Our starting design was a nanobody set against the beta strands of an archaeal elongation factor 1-beta.

Here is the target: MGEVGMQYRVLPEGLDVDLDKLKHEIAKALPKEAALRASETRPVAYGLNALHVLIVIDDKKGGAEQIEDAISKVPGVQSVEIVEMGLL

And here is the starting binder: EVQLLESGGGEVQPGGSLRLSCAASGFSITIARMSWYRQAPGKQREWVSEIALFSRTNYAESVKGRFTISRDNAKNTLYLQMSSLRAEDTAVYYCAKGGIFGRRGEVDHWGQGTLVTVKP

Predicted structure:
Amino acid sequence: MGEVGMQYRVLPEGLDVDLDKLKHEIAKALPKEAALRASETRPVAYGLNALHVLIVIDDKKGGAEQIEDAISKVPGVQSVEIVEMGLL
Amino acid sequence: EVQLLESGGGEVQPGGSLRLSCAASGFSITIARMSWYRQAPGKQREWVSEIALFSRTNYAESVKGRFTISRDNAKNTLYLQMSSLRAEDTAVYYCAKGGIFGRRGEVDHWGQGTLVTVKP
């Protein structure tokens, strides 16, 4: 099955953002064709952590361009940027 | 529970070939960074090869062109095909699991190891 994977780095608005809750809200915000496959918290600097997420979508159904925008609108997200993408 | 079980080690003549296997359970090897390491007697454990997200592979310079890492996602099994083996390849070979975003050296779990002996 041809799936496209996209790794995003999600920076929270501040240290008070619960990253487990943020992960859950991101998963809920994705279009139906996309799924959060995995996530991991990674330190950035000065005690701040980023949430790394692997989002997958069927490469034949489209909608990949909507993923970044969907994540960016989740409350608590300061920024989102793509780190890497590829076929799974 | 994460488990890694290596097999396929043994004795081989110089120039010979072996295929190591690492059966994984408790997680999917499709998205985890999977690696092989080795440890020769009296030496520190050293990284040999990895297969990462999107099937990107990397090799230590000492094995490049001779070893091939691969995985079979249906069998949840990691492989290391070794060819043109040399005496300096003699070591215990370990399967290692990292995270999908981890760097080389950030190992979550180790296998028990399988011994490869290349006779001089």
């Amino acid at each position: 099955m041809g799936e496209v994977g996209m790794q995003y780095r999600v920076l929270p608005e501040g240290l008070d953002v619960d990253l487990d809750k943020l992960k859950h809200e991101i998963a809920k915000a994705l279009p139906k064709e996309a799924a959060l496959r995995a996530s991991e918290t990674r330190p950035v600097a000065y005690g701040l952590n980023a949430l790394h997420v692997l989002i997958v979508i069927d490469d034949k159904k489209g909608g990949a361009e909507q993923i970044e925008d969907a994540i960016s609108k989740v409350p608590g997200v300061q920024s989102v940027e793509i780190v890497e993408m590829g076929l799974l | 529970e994460v488990q890694l079980l290596e097999s396929g080690g043994g004795e081989v003549q110089p120039g010979g070939s072996l295929r190591l296997s690492c059966a994984a359970s408790g997680f999917s090897i499709t998205i985890a960074r999977m690696s092989w390491y080795r440890q020769a007697p009296g030496k520190q454990r050293e990284w040999v090869s990895e297969i990462a997200l999107f099937s990107r592979t990397n090799y230590a310079e000492s094995v490049k062109g001779r070893f091939t890492i691969s995985r079979d996602n249906a069998k949840n099994t990691l492989y290391l095909q070794m060819s043109s083996l040399r005496a300096e390849d003699t070591a215990v070979y370990y399967c290692a699991k990292g995270g999908i975003f981890g760097r080389r050296g950030e190992v979550d779990h180790w296998g028990q190891g399988t011994l490869v002996t290349v006779k001089p």

We'll number residues sequentially along each chain, not by an antibody scheme. Every structure and every effect came from a computed prediction of the interface, and none was measured.

Two binder phenylalanines lay at the heart of the contact: Phe54 of CDR2 against the target's C-terminal stretch, and Phe101 of CDR3 across the strands around target His52. The binder's Ile31 and Leu53 both rested on target Leu54. Salt bridges joined binder Arg56 to target Glu84 and binder Glu106 to target Arg42, which also had the like charge of binder Arg103 nearby.

## Step 1: Position 53

We began with isoleucine in place of the binder's Leu53, which leaned on target Leu54. The predicted consequence was weakened binding, so leucine stayed. The variant had no reliable pose, but branching nearer the backbone may have spoiled the fit between the two hydrophobic side chains.

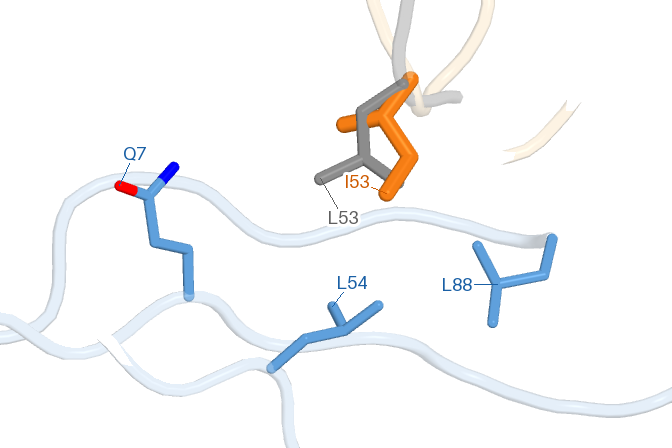
Isoleucine (orange) in place of Leu53 (gray), with target Gln7, Leu54 and Leu88 in blue. These views use one predicted model apiece and draw its polar contacts as dashes; the text follows the consensus of the predictions, so the two can differ.

## Step 2: Positions 53 and 101

Next came phenylalanine in place of Leu53, beside target Leu54, and asparagine in place of Phe101, whose ring touched target Gln7, Ser39, Glu40, His52 and Val53. This variant's modelled grip was far looser than the starting design's, and its placement was uncertain. Losing the broad ring at 101 was a plausible cause, though the two changes could not be separated.

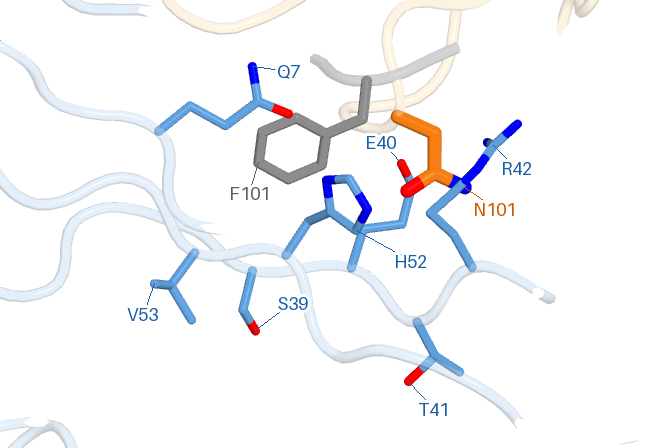
Asparagine in place of Phe101, laid onto the earlier pose, with target Gln7, Glu40 and His52.

## Step 3: Position 54

This step put threonine in place of the binder's Phe54, which covered target Gly5, Glu84, Met85, Gly86 and Leu88. Following the change, the target was predicted to be bound far worse than by the starting design. No trustworthy pose emerged. Glycines leave backbone exposed for a flat ring to lie on, and threonine probably could not cover that surface.

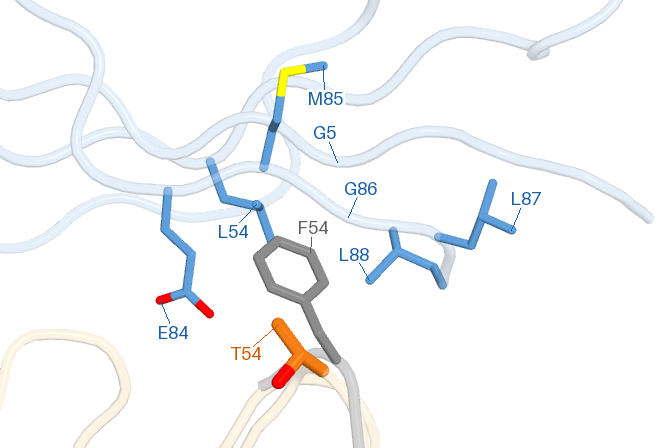
Threonine in place of Phe54, laid onto the earlier pose, with target Gly5, Met85 and Gly86.

## Step 4: Position 54

What about leucine in place of Phe54, over the same patch around target Gly5 and Gly86? For this variant, expected binding was far weaker than the starting design's. With no dependable structure to inspect, we could only infer that being hydrophobic was not enough here, and that shape mattered too.

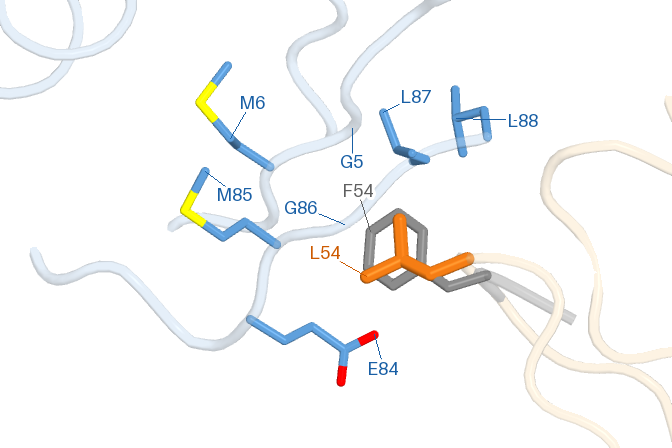
Leucine in place of Phe54, with target Gly5, Gly86 and Leu88.

## Step 5: Position 101

Then came tyrosine in place of Phe101, adding a hydroxyl to the ring that lay against target Gln7, Glu40 and His52. Had this change gone ahead, the starting design would have been by far the better predicted binder. The variant could not be placed with confidence. Perhaps the site had neither room nor a hydrogen-bond partner for the hydroxyl.

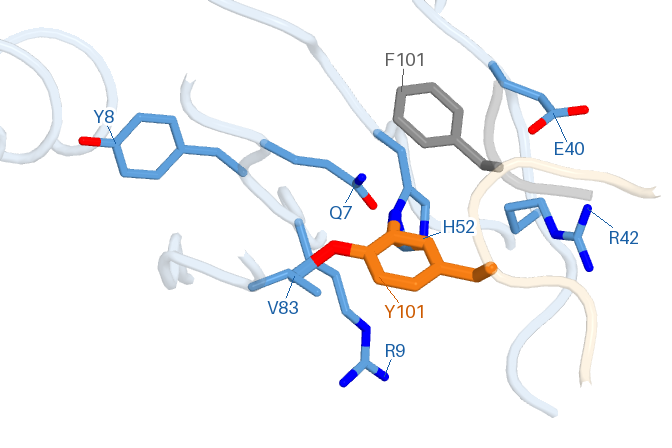
Tyrosine in place of Phe101, with target Gln7, Arg9, Glu40 and His52.

## Step 6: Position 101

Histidine in place of Phe101 offered a smaller, more polar ring to the same surface around target His52. The computed consequence was weakened binding, though less severely than with tyrosine, and phenylalanine stayed. The pose was unresolved, but histidine may have been a partial stand-in for the nonpolar ring.

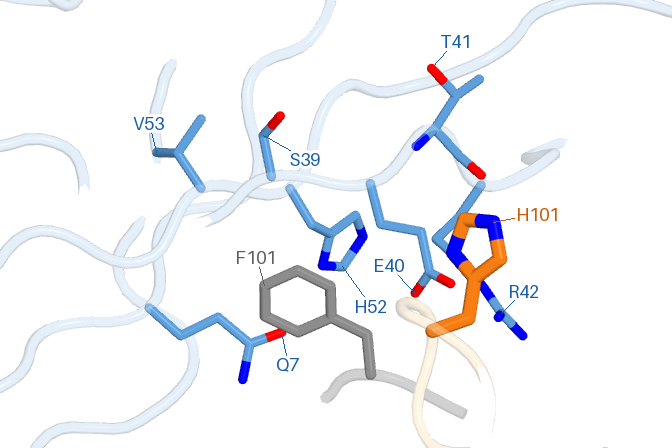
Histidine in place of Phe101, laid onto the earlier pose, with target Ser39, Glu40 and His52.

## Step 7: Position 54

Back in CDR2, serine went in place of Phe54, the ring over target Gly5, Met85 and Gly86. The variant's predicted grip was far looser than before, so we still held the starting design. No clear binding arrangement appeared. Like threonine, serine presumably left the patch uncovered.

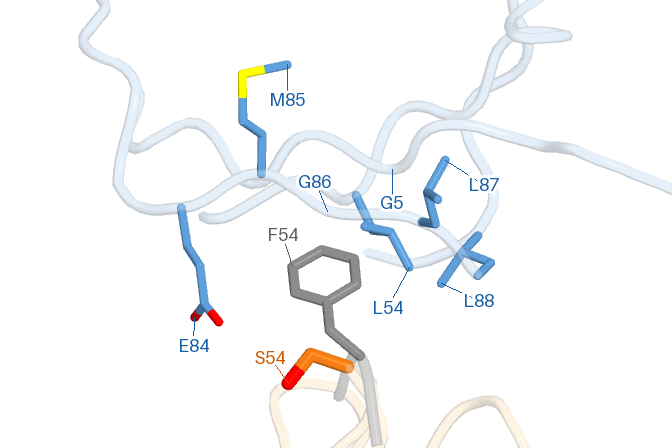
Serine in place of Phe54, laid onto the earlier pose, with target Gly5, Met85 and Gly86.

## Step 8: Position 99

In CDR3, proline went in place of Gly99, which only grazed target Glu40. Following this change, the target was predicted to be bound better, and the variant became the best design so far.

Proline itself just brushed target Glu40 and Arg42, but other binder residues gained contacts. Ile100 settled against target Glu40 and made a backbone hydrogen bond to it, while Phe54 reached target Leu54. Proline restricts a backbone that glycine leaves flexible, so it may have held the loop in a shape suited to the target's strand.

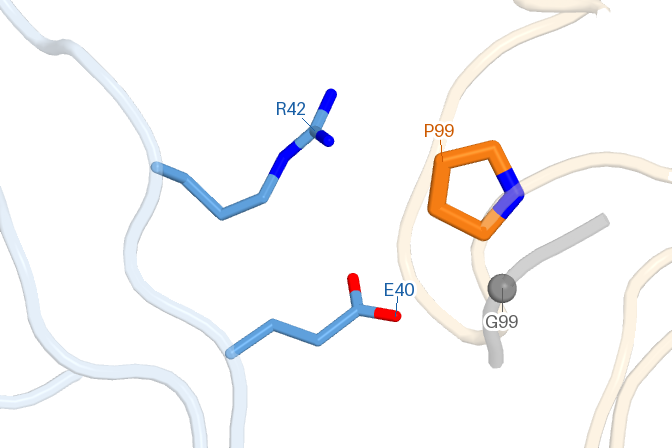
Proline in place of Gly99, with target Glu40 and Arg42.

## Step 9: Position 102

With Pro99 carried forward, lysine went in place of Gly102, which lightly touched target Glu40 and Arg42. Expected binding was far weaker than for the best design so far. There was no reliable pose to explain why. The loop may have needed glycine's backbone freedom, or the added positive charge may have been unwelcome near target Arg42.

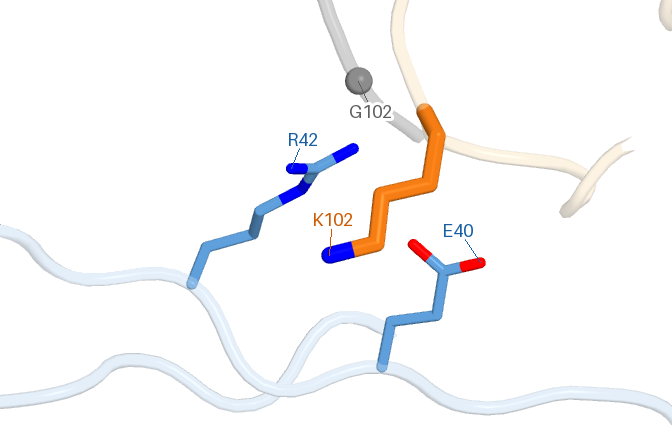
Lysine in place of Gly102, with target Glu40 and Arg42.

## Step 10: Position 100

Next was tryptophan in place of Ile100, which held target Glu40 through packing and a backbone hydrogen bond. Had we adopted it, we would have given up a far better predicted binder. The variant's position on the target was uncertain, but the bulky ring may have crowded CDR3 away from the strand.

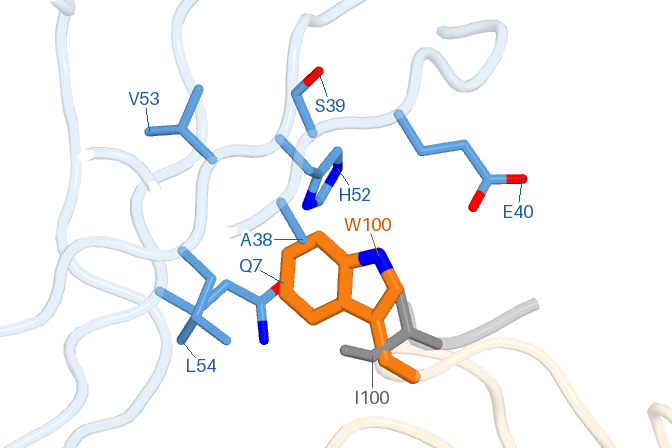
Tryptophan in place of Ile100, with target Ala38, Ser39 and Glu40.

## Step 11: Position 53

This step put tyrosine in place of the binder's Leu53, the neighbour of target Leu54. The modelled consequence was weakened binding, and the change was dropped. Tyrosine still met target Leu54 and even added a hydrogen bond to target Gln7, so the contacts did not explain the loss. A new hydrogen bond need not repay the cost of taking polar groups out of water.

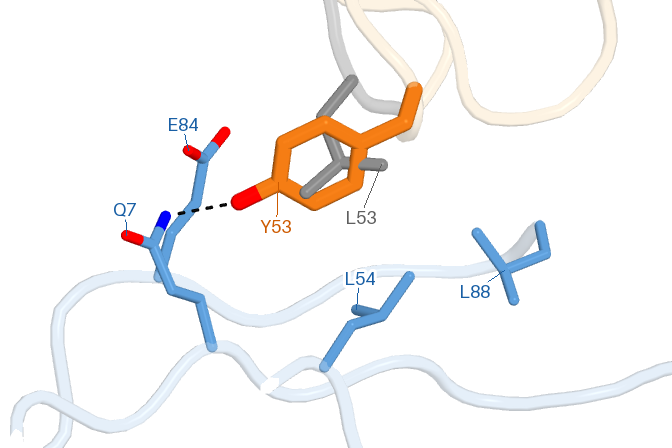
Tyrosine in place of Leu53, with target Gln7 and Leu54.

## Step 12: Positions 30 and 100

Two changes came together: isoleucine in place of Thr30, a CDR1 residue with no steady target contact, and leucine in place of Ile100, against target Glu40. The variant's predicted grip was tighter than before, and both changes joined Pro99 in the best design so far.

Ile30 now rested on target Leu88, and the adjacent Ile31 picked up target Arg37. Leu100 kept the backbone hydrogen bond to target Glu40 but lost the packing. The new hydrophobic contact in CDR1 was an appealing explanation, but neither change was tried alone.

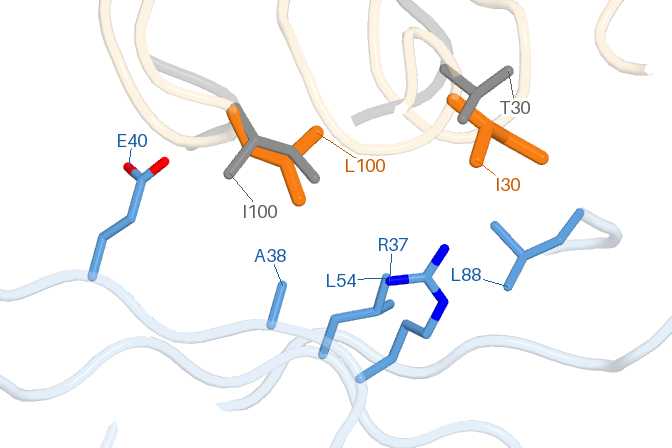
Isoleucine in place of Thr30 and leucine in place of Ile100, with target Arg37, Glu40 and Leu88.

## Step 13: Position 56

Tyrosine then went in place of Arg56, which lay along target Glu84 and formed a salt bridge with it. Following the change, the target was computed to be bound far worse than by the best design so far. Tyrosine hardly reached Glu84, suggesting that a neutral ring could not replace arginine's long, positively charged side chain.

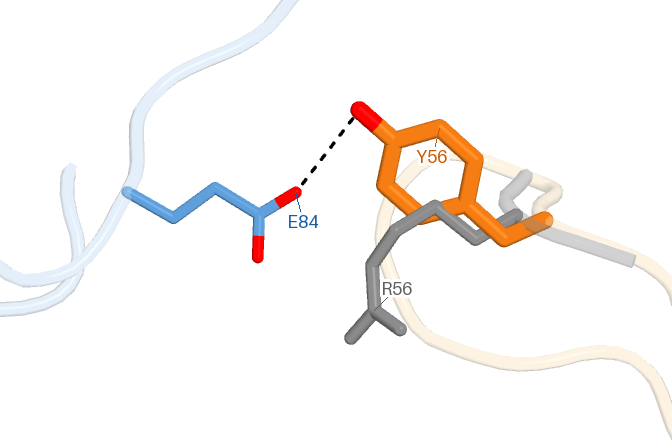
Tyrosine in place of Arg56, with target Glu84.

## Step 14: Position 54

Next came tyrosine in place of the binder's Phe54, which by now touched target Leu54 as well as its original patch. Expected binding was far weaker than for the best design so far.

Tyrosine kept the original patch and hydrogen-bonded to the backbone of target Gly5, but it lost target Leu54. Elsewhere, binder Arg56 stopped packing against target Glu84, and binder Phe101 lost target Ser39. Accommodating the hydroxyl may have shifted the binder enough to loosen its other contacts.

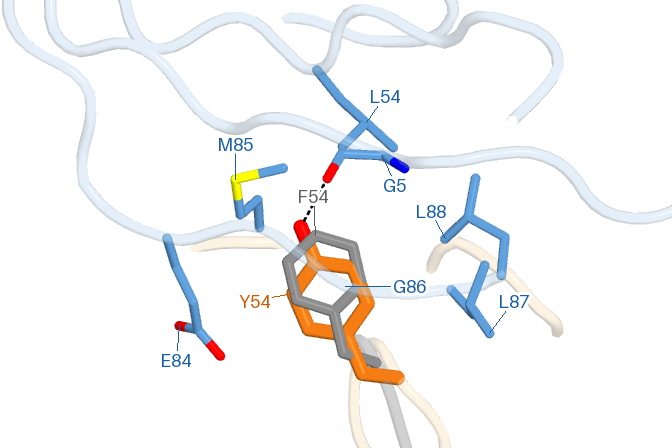
Tyrosine in place of Phe54, with target Gly5, Leu54, Glu84 and Gly86.

## Step 15: Position 54

Arginine in place of Phe54 brought a positive charge to a position that touched target Glu84 as well as Gly5 and Gly86. Had it gone ahead, the best design so far would have remained much the better predicted binder. No convincing pose was found. Any attraction to the glutamate apparently could not make up for the phenyl ring.

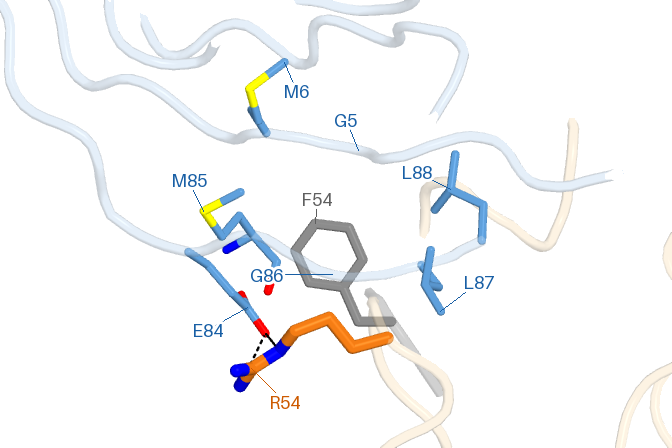
Arginine in place of Phe54, with target Gly5, Glu84 and Gly86.

## Step 16: Positions 54 and 106

Here lysine went in place of Phe54, over the target's glycine patch, and tyrosine in place of Glu106, the salt-bridge partner of target Arg42. The predicted consequence was greatly weakened binding, and neither change was kept. The pose was uncertain. Losing the ring might have been enough, judging by earlier steps, so the worth of the salt bridge remained unknown.

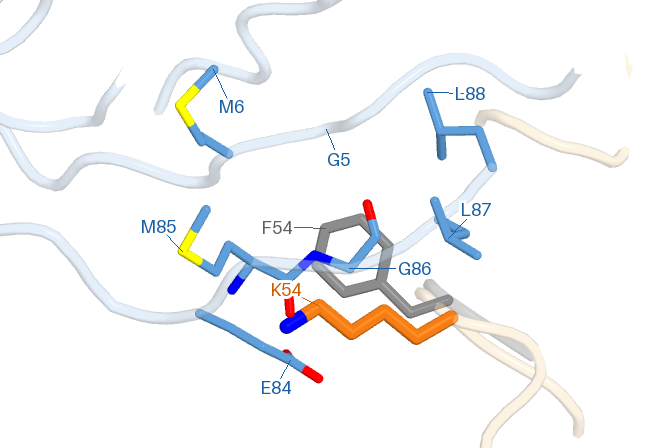
Lysine in place of Phe54, laid onto the earlier pose, with target Gly5, Glu84 and Gly86.

## Step 17: Position 101

Threonine went in place of Phe101, which spanned target Gln7, Ser39, Glu40 and His52 through Leu54, with a backbone hydrogen bond to Glu40. This variant's modelled grip was far looser than before, so phenylalanine stayed.

Threonine kept the backbone bond, added hydrogen bonds to target Glu40 and Arg42, and lay against Arg42 and His52. Binder Leu100 also gained packing on target Glu40. But most of the ring's footprint was gone, binder Ile31 lost target Arg37, and binder Phe54 lost target Leu54. The polar gains apparently could not replace broad packing.

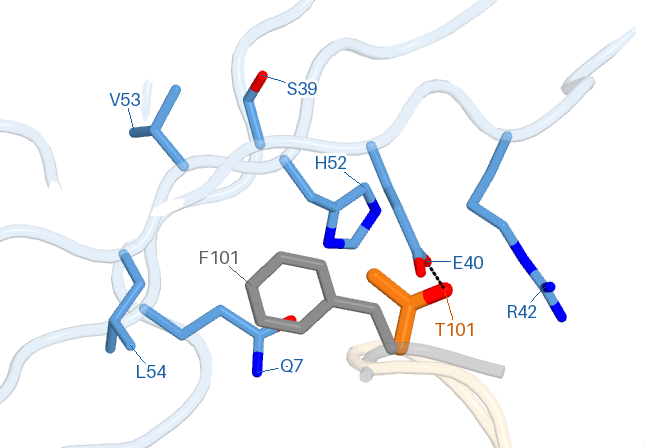
Threonine in place of Phe101, with target Glu40, Arg42 and His52.

## Step 18: Position 31

In CDR1, leucine went in place of Ile31, which rested on target Arg37. Following this change, the target was predicted to be bound better than by the best design so far, and leucine was kept. It touched the same Arg37, while binder Arg103 came close to target Arg42 again, a pairing that should repel. The contacts therefore did not explain the gain.

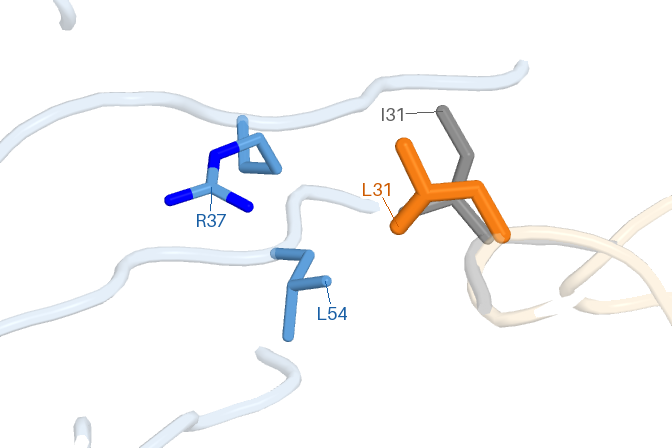
Leucine in place of Ile31, with target Arg37 and Leu54.

## What this target wants

The best design overall carried isoleucine in place of Thr30, leucine in place of Ile31, proline in place of Gly99 and leucine in place of Ile100. Its predicted binding was far better than the starting design's, though confidence in the modelled interface was only moderate.

Here is its sequence: EVQLLESGGGEVQPGGSLRLSCAASGFSIILARMSWYRQAPGKQREWVSEIALFSRTNYAESVKGRFTISRDNAKNTLYLQMSSLRAEDTAVYYCAKGPLFGRRGEVDHWGQGTLVTVKP

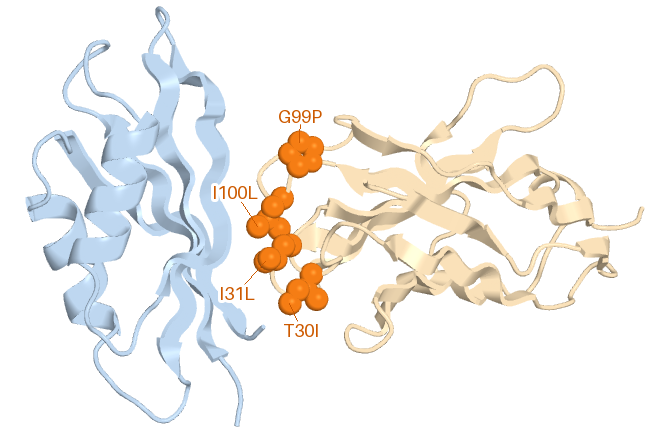
The whole final complex, with the target pale blue, the binder pale orange and the side chains that differ from the start as orange spheres.

Above all, the predictions favored two binder phenylalanines: one at 54, over target Gly5 and Gly86, and one at 101, across the strands around target His52. Every replacement tried at either position fared worse, even tyrosine. Around them, the predictions favored leucine at 53 against target Leu54 and arginine at 56 paired with target Glu84. Binder Glu106 kept its salt bridge to target Arg42 but was never changed alone.

In CDR3, they favored proline at 99, glycine at 102 and a medium-sized aliphatic residue at 100, with backbone hydrogen bonds from 100 and 101 to target Glu40. In CDR1, they favored leucine at 31 against target Arg37, while isoleucine at 30 was supported only together with Leu100.

They argued against tryptophan at 100, lysine at 102, and trading well-fitted nonpolar side chains for extra hydrogen bonds, which at binder positions 53, 54 and 101 came with weaker predicted binding.